# Redesigning a nanobody against a DUF386 domain-containing protein

The target is a DUF386 domain-containing protein from Chitinophagaceae, and the binder is a nanobody.

Target sequence: MIIDHLSHCERWFHLGPLFEKAFRYLQETDWQNLESGKYAIEGDRLFAIVQEYETKDAAGEQMESHRTYTDIQYLISGSEQMGLSIAADQTITRPYNPEDDYQLYGNSPDNFVQFHPGMFAVFYPTDLHAPCLHPQEQPVKVKKVVIKVMND

Starting nanobody sequence: QVQLVESGGGSVQPGESLRLSCQASGRSVSNLAMAWYRQAPGKQRELVARITLGGLQLYGDSAWGRFTISRDNTRNTVYLQMTSLNVEDTAVYYCNGADSDNPGAEDREEYWGRGTQVTVSS

Backbone model:
Amino acid sequence: MIIDHLSHCERWFHLGPLFEKAFRYLQETDWQNLESGKYAIEGDRLFAIVQEYETKDAAGEQMESHRTYTDIQYLISGSEQMGLSIAADQTITRPYNPEDDYQLYGNSPDNFVQFHPGMFAVFYPTDLHAPCLHPQEQPVKVKKVVIKVMND
Amino acid sequence: QVQLVESGGGSVQPGESLRLSCQASGRSVSNLAMAWYRQAPGKQRELVARITLGGLQLYGDSAWGRFTISRDNTRNTVYLQMTSLNVEDTAVYYCNGADSDNPGAEDREEYWGRGTQVTVSS
């Protein structure tokens, strides 16, 4: 799990060629002016999902994980809280679905981190996360890009 | 003025492939956000694919994984490579060009082709 600001992303280029390409695209693209949807960067090996939503209450939200892709989640505008845990012996509430690359867990997050515009997180398959949470009682409008980096 | 002319439409069977072409004149495709839209009978026009001014490729849900948009600046042409076609892909396909990636931008200029028919039938 990595949490950093995009201005420091060059220290992470060593993670691999797809990670370097992803971070360079994050630096060079005007994400604020792009519509929501899926954008190809390098076919199915590297693509972006631009999302707009309102944050939600942490109560009842479940942590998720992915297997095929590692996520780079970059906050374009707004603010959100993310619930985080490292995979160990958590209870699976929805088994892995290979079509959606998605598994759910019933446990409460061990930690919560506040995200602001310009911050990113890297979530490996073992990094459980519950994104899209509001830090206070009121929802906040968020624009975010999730870059999917194919593992291996 | 700017003109967009589609070609490559036709009738095919399910599972087959087609490549659509959109040739531009009056402006370079390198200075336009280029897109393919389609309209099936009785449905609203929907985005199939777009290539942004910066070169990112956006796909509609039904096109992801099957269709590829590309731009050839030398021929001033944009392509839509369609594979694994099914009957739901039957529509008139329209080429679109715009001078901004932001669809809500004021003063945005848009250009449309006349369309090319794609028919997928067994």
């Amino acid at each position: 799990m990595i949490i950093d600001h995009l201005s420091h992303c060059e220290r992470w280029f060593h993670l691999g060629p797809l990670f370097e390409k992803a971070f360079r695209y994050l630096q060079e693209t005007d994400w604020q002016n792009l519509e929501s949807g899926k954008y190809a960067i390098e076919g199915d090996r590297l693509f972006a999902i631009v999302q707009e939503y309102e944050t939600k209450d942490a109560a009842g939200e479940q942590m998720e994980s992915h297997r095929t892709y590692t996520d780079i989640q970059y906050l374009i505008s707004g603010s959100e809280q993310m619930g985080l845990s490292i995979a160990a012996d958590q209870t699976i509430t929805r088994p892995y679905n290979p079509e959606d690359d998605y598994q759910l867990y019933g446990n409460s997050p061990d930690n919560f981190v506040q995200f602001h515009p310009g911050m990113f997180a890297v979530f490996y398959p073992t990094d459980l996360h519950a994104p899209c949470l509001h830090p206070q009682e009121q929802p906040v409008k968020v624009k975010k890009v999730v870059i999917k980096v194919m593992n291996d | 003025q700017v003109q967009l002319v589609e070609s490559g439409g036709g009738s095919v069977q399910p599972g087959e492939s087609l490549r659509l072409s959109c040739q531009a004149s009056g402006r370079s495709v390198s200075n336009l956000a280029m897109a393919w839209y389609r309209q099936a009978p009785g449905k609203q026009r929907e985005l199939v694919a777009r290539i942004t001014l910066g070169g990112l490729q956006l796909y509609g849900d039904s096109a992801w994984g099957r269709f590829t948009i590309s731009r050839d600046n030398t021929r001033n042409t944009v392509y839509l490579q369609m594979t694994s076609l099914n009957v739901e892909d039957t529509a008139v396909y329209y080429c679109n060009g715009a001078d901004s990636d932001n669809p809500g931008a004021e003063d945005r200029e848009e250009y449309w082709g006349r369309g090319t028919q794609v028919t997928v039938s067994s």

Residues in both chains are numbered sequentially along the sequences shown, so the nanobody numbers do not follow an antibody numbering scheme.

## The site and the starting interface

All structures and binding effects described here were computed from models; none has been tested at the bench.

The site on the target combines three kinds of surface. A helical part supplies Y25, E28, W31 and N33, loops supply T29, L34, E35 and S36, and a strand runs from G37 through K38, Y39 and A40 to I41. It therefore offers aromatic and aliphatic surface, two acidic side chains, and a strand edge whose backbone can form hydrogen bonds.

The starting nanobody met this site mostly through CDR2. Binder R50 formed a salt bridge with target E35. Binder L56 packed against Y25, W31 and Y39, while L58 lay against E35, G37, K38 and Y39. Binder Q57 and Y59 made backbone-to-backbone hydrogen bonds with A40 and K38. From the framework, W64 covered K38, Y39, A40 and F47, and in CDR3, D101 contacted L34.

Each trial below was built on the reference, meaning the best design at that point, and compared with it.

## Trial 1: Y59N

Y59N, in CDR2, was likely a setback according to the model, and the starting design stayed the reference. Y59 had paired with target K38 backbone to backbone. The model could not place N59 reliably, so the fate of that hydrogen bond is unknown. The edit also replaced a large aromatic side chain with a small polar one, and losing that bulk may have contributed.

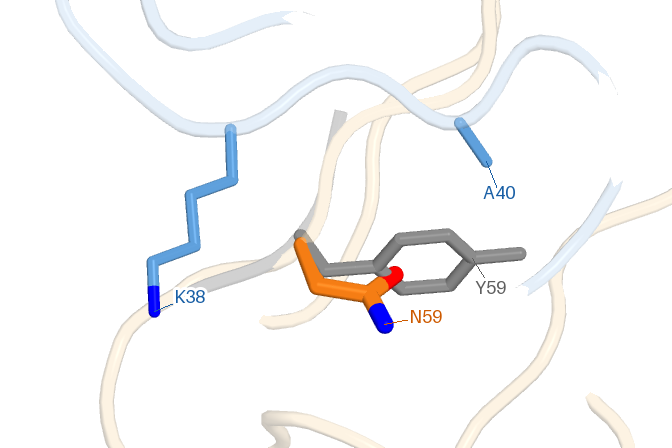
Close-up of Y59N laid onto the earlier design's pose, with the old side chain in gray, the new one in orange, and target residues K38 and A40 in blue. Dashes in these pictures mark polar contacts in a single prediction; some don't hold up in repeat predictions, and the text doesn't count them.

## Trial 2: G54L

Introducing G54L, also in CDR2, was predicted to raise binding to the target, and the edited design became the reference. G54 had no steady contact with the target, whereas L54 packed against E28 and T29. Binder L56 also gained contact with I41. In exchange, the Y59 hydrogen bond with K38 and the W64 contact with Y39 disappeared from the model. The added nonpolar surface probably outweighed those losses.

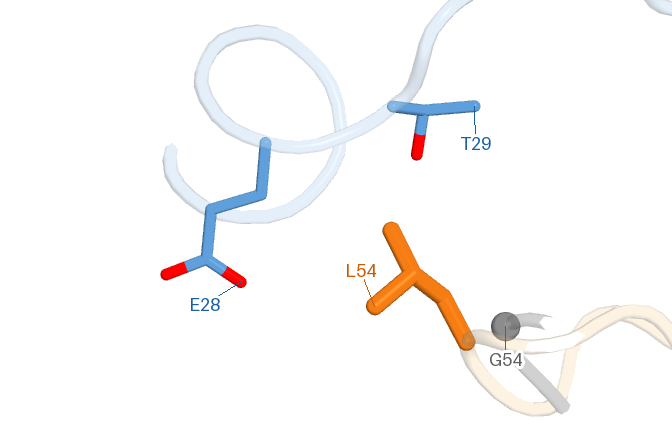
Close-up of G54L with target residues E28 and T29.

## Trial 3: G104R

According to the prediction, G104R in CDR3 made the binder better at holding the target, so it was carried forward. G104 had made no steady contact, and R104 only grazed N33. So slight a contact does not explain the gain. Arginine's positive charge might help near a site containing acidic residues, but no salt bridge appeared in the model.

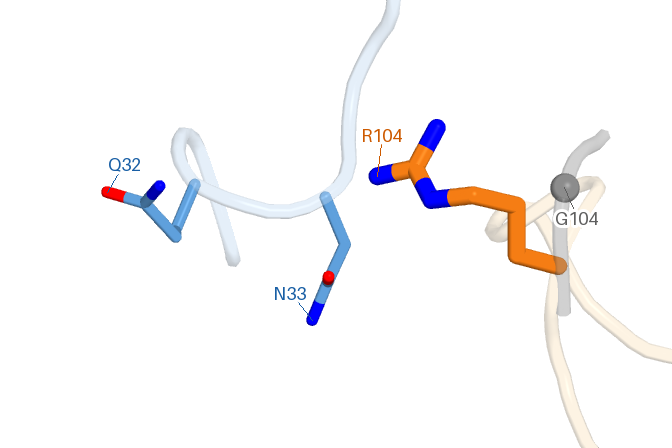
Close-up of G104R with target residues Q32 and N33.

## Trial 4: D101V

For variant D101V, predicted target affinity was far lower than the reference's, and the edit was dropped. D101, in CDR3, had been only lightly in contact with N33 and L34. V101 had no dependable placement, so its own contacts cannot be read. Valine removes the negative charge and polarity of aspartate, which may matter here more than the small contact suggests.

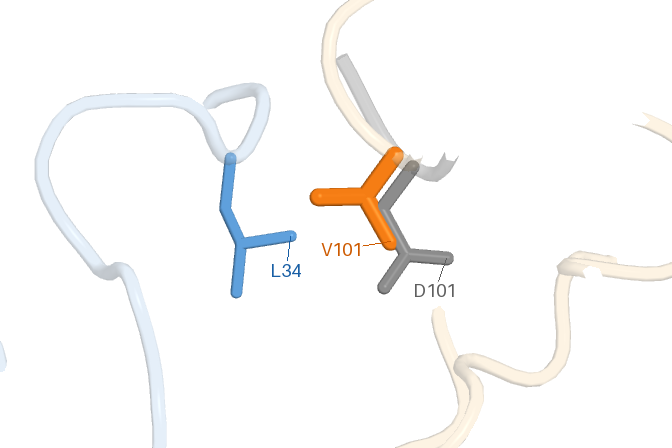
Close-up of D101V with target residue L34.

## Trial 5: R50Y

With R50Y installed in CDR2, the binder was predicted to prove greatly inferior, and the reference was unchanged. R50 had formed a salt bridge with target E35. Tyrosine is neutral at this position and cannot replace that charge pairing, which is the likeliest reason for the large loss. The pose of Y50 was too uncertain to show what it did instead.

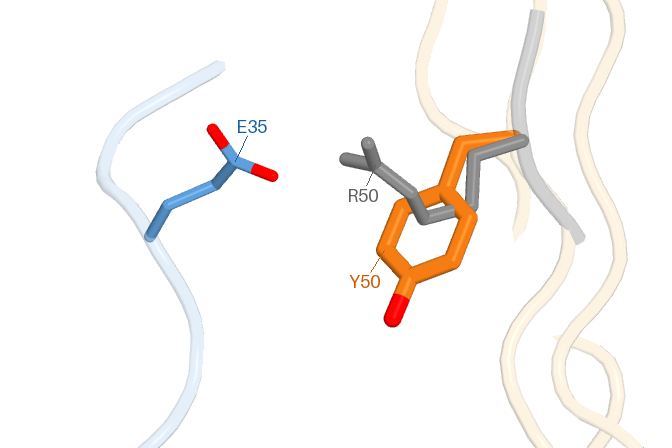
Close-up of R50Y laid onto the earlier design's pose, with target residue E35.

## Trial 6: G55Y

Under G55Y, the interface with the target was expected to become much weaker, and G55 was kept. This CDR2 glycine sat close to Y25 and A40, touching them only lightly. The model gave no trustworthy position for Y55. Tyrosine is far larger than glycine, so crowding is a reasonable inference, though not one the model shows directly.

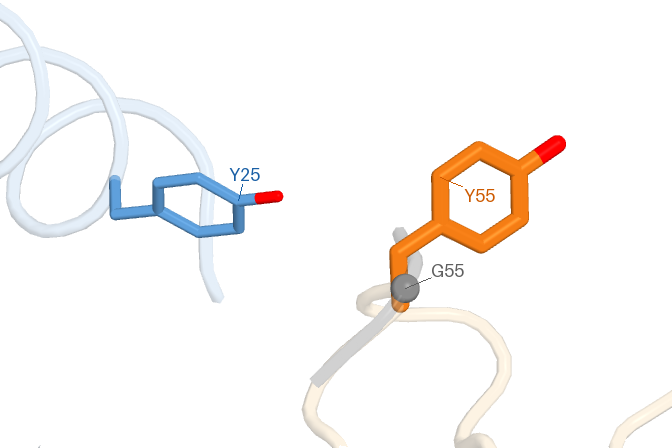
Close-up of G55Y laid onto the earlier design's pose, with target residue Y25.

## Trial 7: L58I

L58I, in CDR2, was likely a severe setback by the model's estimate, and L58 stayed in the reference. L58 had packed against E35, G37 and Y39. Isoleucine is just as nonpolar and about the same size, so a loss of greasy character cannot account for the drop. The difference may lie in side-chain shape, but I58 was not placed confidently and the contacts leave the cause open.

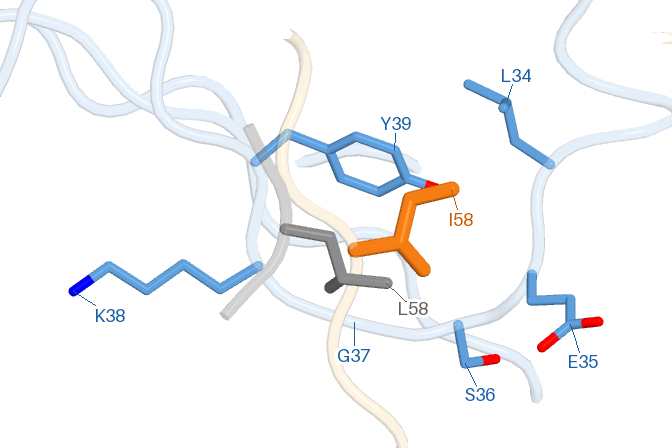
Close-up of L58I with target residues L34, E35, S36, G37, K38 and Y39.

## Trial 8: N102T

Introducing N102T in CDR3 was predicted to lower binding to the target sharply, and it was not kept. N102 had both hydrogen-bonded to and packed against target N33. T102 kept the packing but lost the hydrogen bond, while binder Q57 picked up packing on A40. The lost hydrogen bond is the plainest candidate for the decline, and the new contact at A40 evidently did not make up for it.

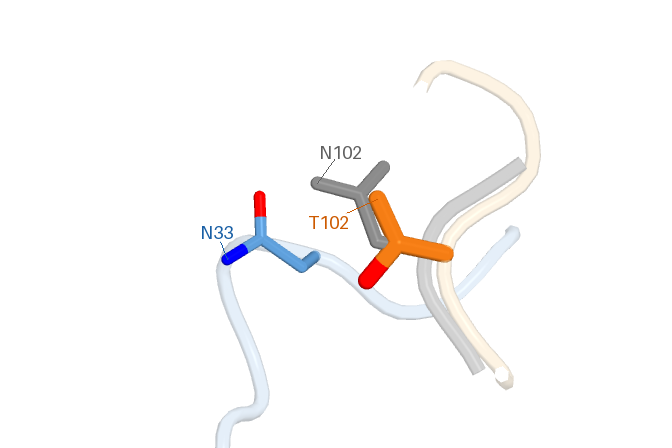
Close-up of N102T with target residue N33.

## Trial 9: L58K

According to the prediction, L58K in CDR2 made the binder better at holding the target, and K58 entered the reference. L58 had packed against E35, G37 and Y39. K58 kept the contact with Y39, formed a salt bridge with E35, and used its side chain to hydrogen-bond to the backbone of S36. Binder P103 also came to rest against E35. Placing a positive charge beside an acidic residue probably accounts for much of the gain.

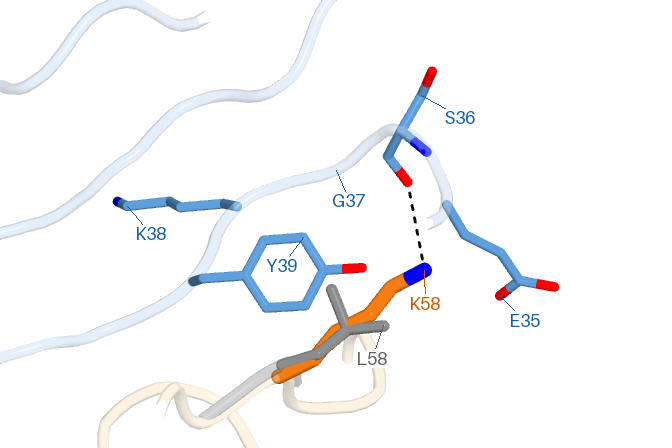
Close-up of L58K with target residues E35, S36, G37, K38 and Y39.

## Trial 10: N102G

For variant N102G, in CDR3, predicted target affinity was far lower than the reference's, and N102 was retained. It had again been hydrogen-bonding to target N33 and packing against it. Glycine has no side chain with which to do either, a likely reason for the loss. No reliable pose was available for G102.

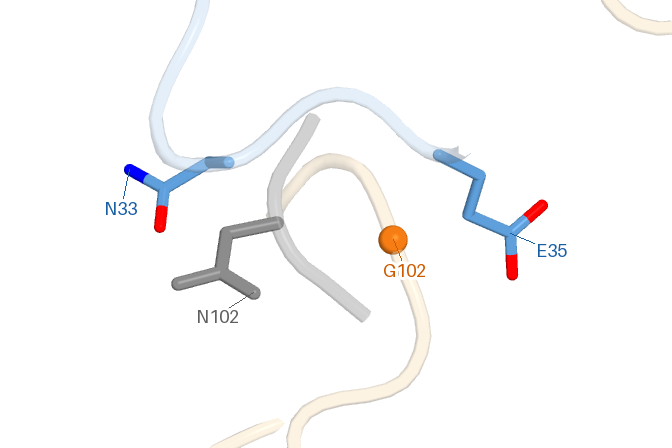
Close-up of N102G with target residues N33 and E35.

## Trial 11: G55Q

With G55Q installed in CDR2, the binder was predicted to prove inferior, and the reference did not change. G55 and Q55 both made only slight contact with Y25 and A40, so the listed contacts do not explain the result. Glutamine is bulkier than glycine, and a poor tolerance for size at this position remains a possible explanation.

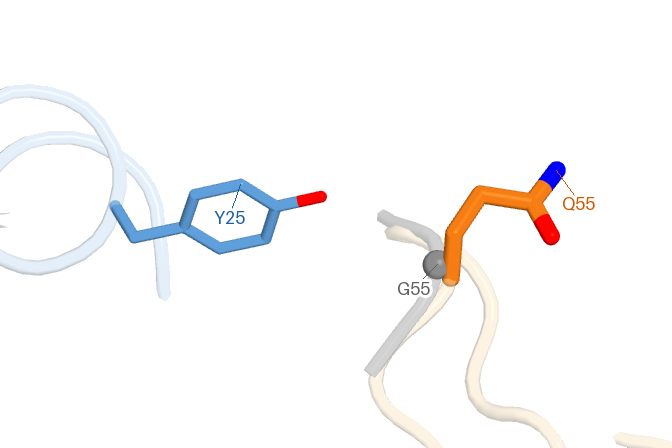
Close-up of G55Q with target residue Y25.

## Trial 12: P103D

Under P103D, the interface with the target was expected to become much weaker, so P103 was kept. This CDR3 proline had packed against E35. Aspartate would bring a negative charge toward an acidic target residue, and repulsion is a plausible cause. That remains an inference, because D103 could not be positioned with confidence.

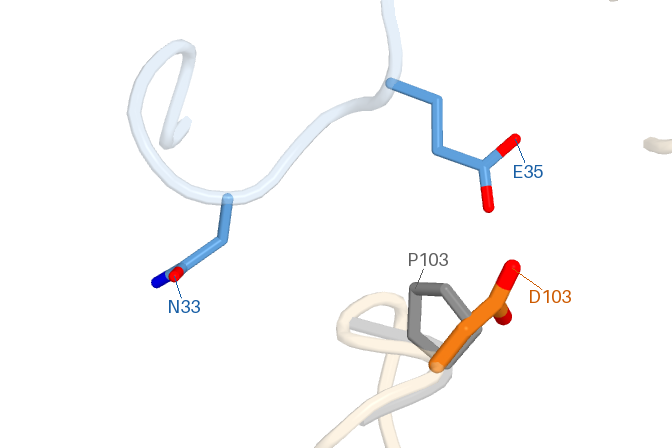
Close-up of P103D with target residues N33 and E35.

## Trial 13: D101L

D101L, in CDR3, was likely a severe setback according to the model, and D101 remained in the reference. The aspartate had made light contact with N33 and L34, while the model left the position of L101 unresolved. As with valine, the edit exchanged a charged side chain for a nonpolar one. Loss of charge could therefore explain both results, although no contact in the model proves it.

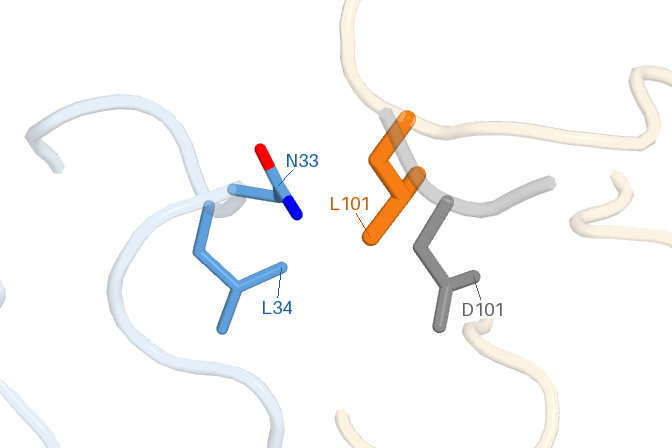
Close-up of D101L with target residues N33 and L34.

## Trial 14: Q57S

Introducing Q57S in CDR2 was predicted to lower binding to the target, and the edit was set aside. Both Q57 and S57 formed the backbone-to-backbone hydrogen bond with A40, so that bond cannot explain the difference. Serine is a smaller polar residue, and the shorter side chain may be the cost.

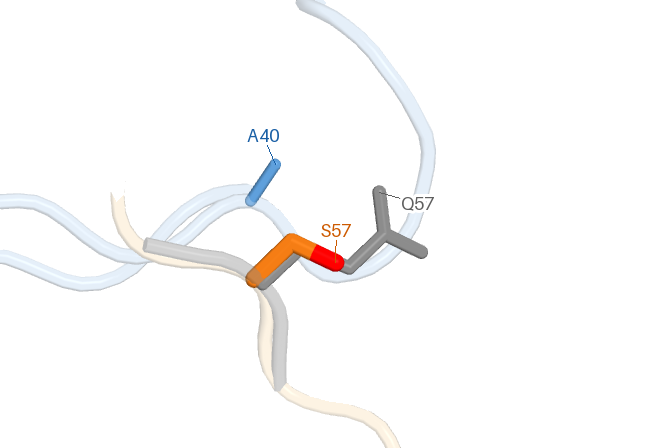
Close-up of Q57S with target residue A40.

## Trial 15: K58V

According to the prediction, K58V in CDR2 made the binder far worse at holding the target, and K58 stayed. The lysine had formed a salt bridge with E35, hydrogen-bonded to the backbone of S36, and packed against Y39. Valine can supply neither the charge nor the side-chain hydrogen bond, which probably explains the loss. V58 itself had no well-defined pose.

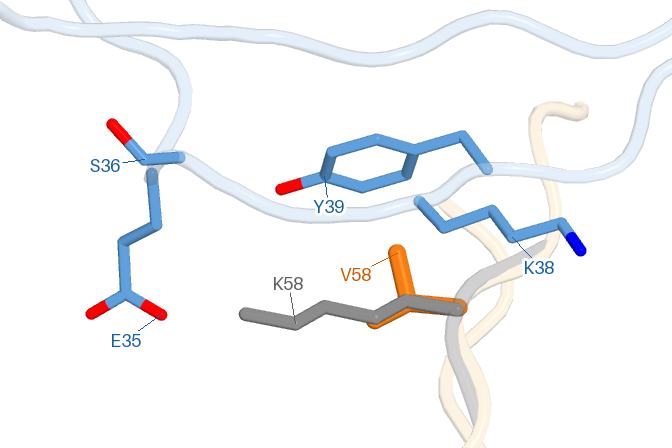
Close-up of K58V laid onto the earlier design's pose, with target residues E35, S36, K38 and Y39.

## Trial 16: L56M

For variant L56M, in CDR2, predicted target affinity was higher than the reference's, and M56 was carried forward. L56 and M56 packed against the same target residues: Y25, W31, Y39 and I41. The one added contact was binder T52 against Y39. Methionine is also nonpolar, so it suits this largely aromatic and aliphatic patch, but the contacts only partly explain why it should surpass leucine.

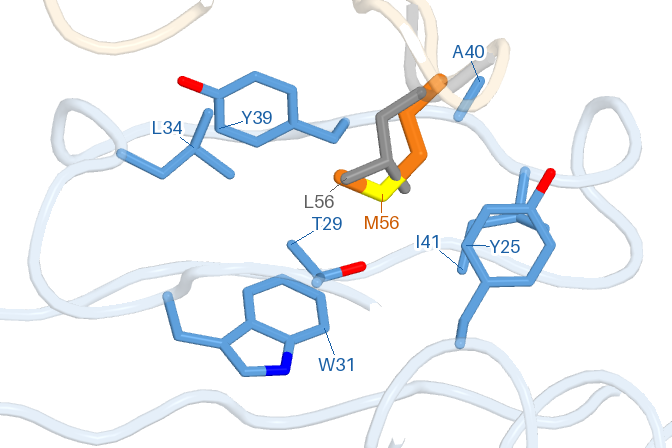
Close-up of L56M with target residues Y25, T29, W31, L34, Y39, A40 and I41.

## Trial 17: T52L

With T52L installed in CDR2, the binder was predicted to prove about equivalent, and the reference kept T52. The threonine had packed against Y39. L52 kept that contact and added L34, but binder L54 lost its contact with T29. The gain and the loss may have roughly cancelled.

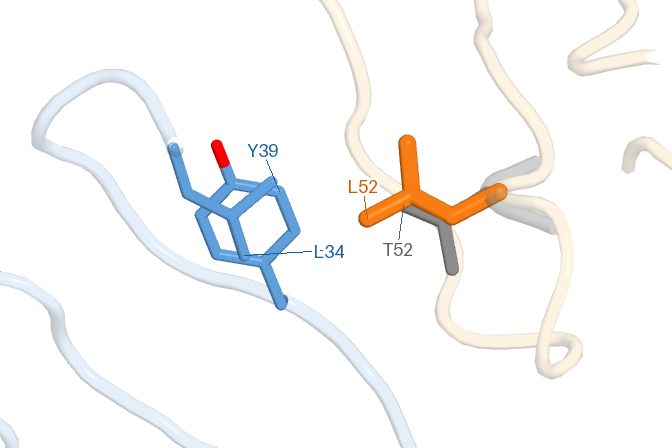
Close-up of T52L with target residues L34 and Y39.

## Trial 18: Q57N

Under Q57N, the interface with the target was expected to become much weaker, and Q57 was retained. Q57 had paired with A40 through the backbone, but N57 had no confident placement. Asparagine carries the same amide group on a shorter side chain, so the amide alone was evidently not enough. As with serine, reduced length is a possible cause.

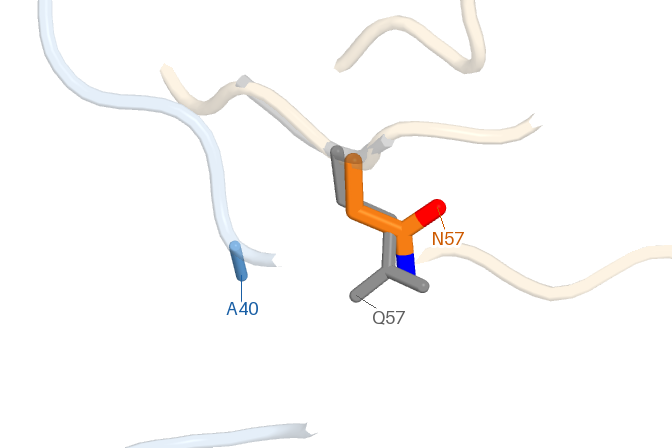
Close-up of Q57N laid onto the earlier design's pose, with target residue A40.

## The best design

The best design overall was the reference left by L56M. It carries G54L/L56M/L58K/G104R and is predicted to bind far better than the starting nanobody.

Sequence of the best design: QVQLVESGGGSVQPGESLRLSCQASGRSVSNLAMAWYRQAPGKQRELVARITLLGMQKYGDSAWGRFTISRDNTRNTVYLQMTSLNVEDTAVYYCNGADSDNPRAEDREEYWGRGTQVTVSS

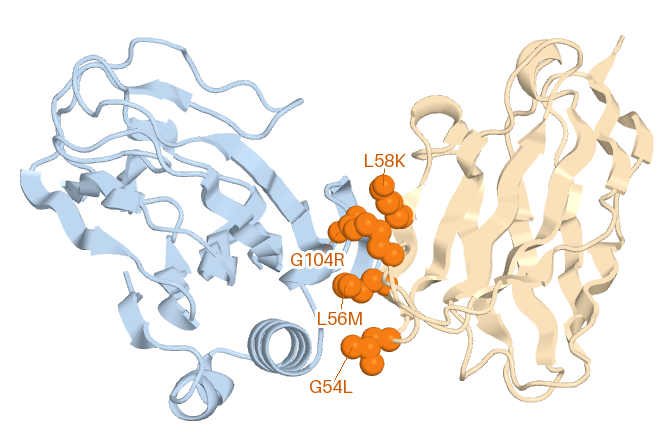
The whole final complex, with the target in pale blue, the binder in pale orange, and the side chains that differ from the start shown as orange spheres.

## What this target wants from a binder

The predictions favor a CDR2 that combines positive charge with nonpolar surface. Near target E35, they favor R50 and K58, which both form salt bridges with it in the best design. At position 58, lysine was preferred to leucine, and isoleucine and valine each fared badly against the residue they replaced. P103 also packs against E35, and the one test there suggests avoiding a negative charge.

Position 56 calls for a flexible nonpolar side chain against Y25, W31, Y39 and I41, with methionine favored over leucine. At position 54, leucine adds useful packing on E28 and T29, and its backbone hydrogen-bonds to Y25 in the final model. Position 52 appears more forgiving, since threonine and leucine scored alike.

Some positions are best left alone. G55 tolerated neither glutamine nor tyrosine, so added bulk there looks risky. Q57 outperformed serine and asparagine, which suggests that its side chain matters beyond the backbone pairing with A40. The single edit at Y59 was also unfavorable, though its original hydrogen bond had vanished from later models.

In CDR3, the predictions favor keeping N102 beside target N33. Threonine and glycine were both much worse, although the final model shows packing there without the earlier hydrogen bond. D101 should stay acidic rather than become valine or leucine, for reasons its faint contacts do not settle. R104 is favored over glycine, but its benefit is similarly unexplained.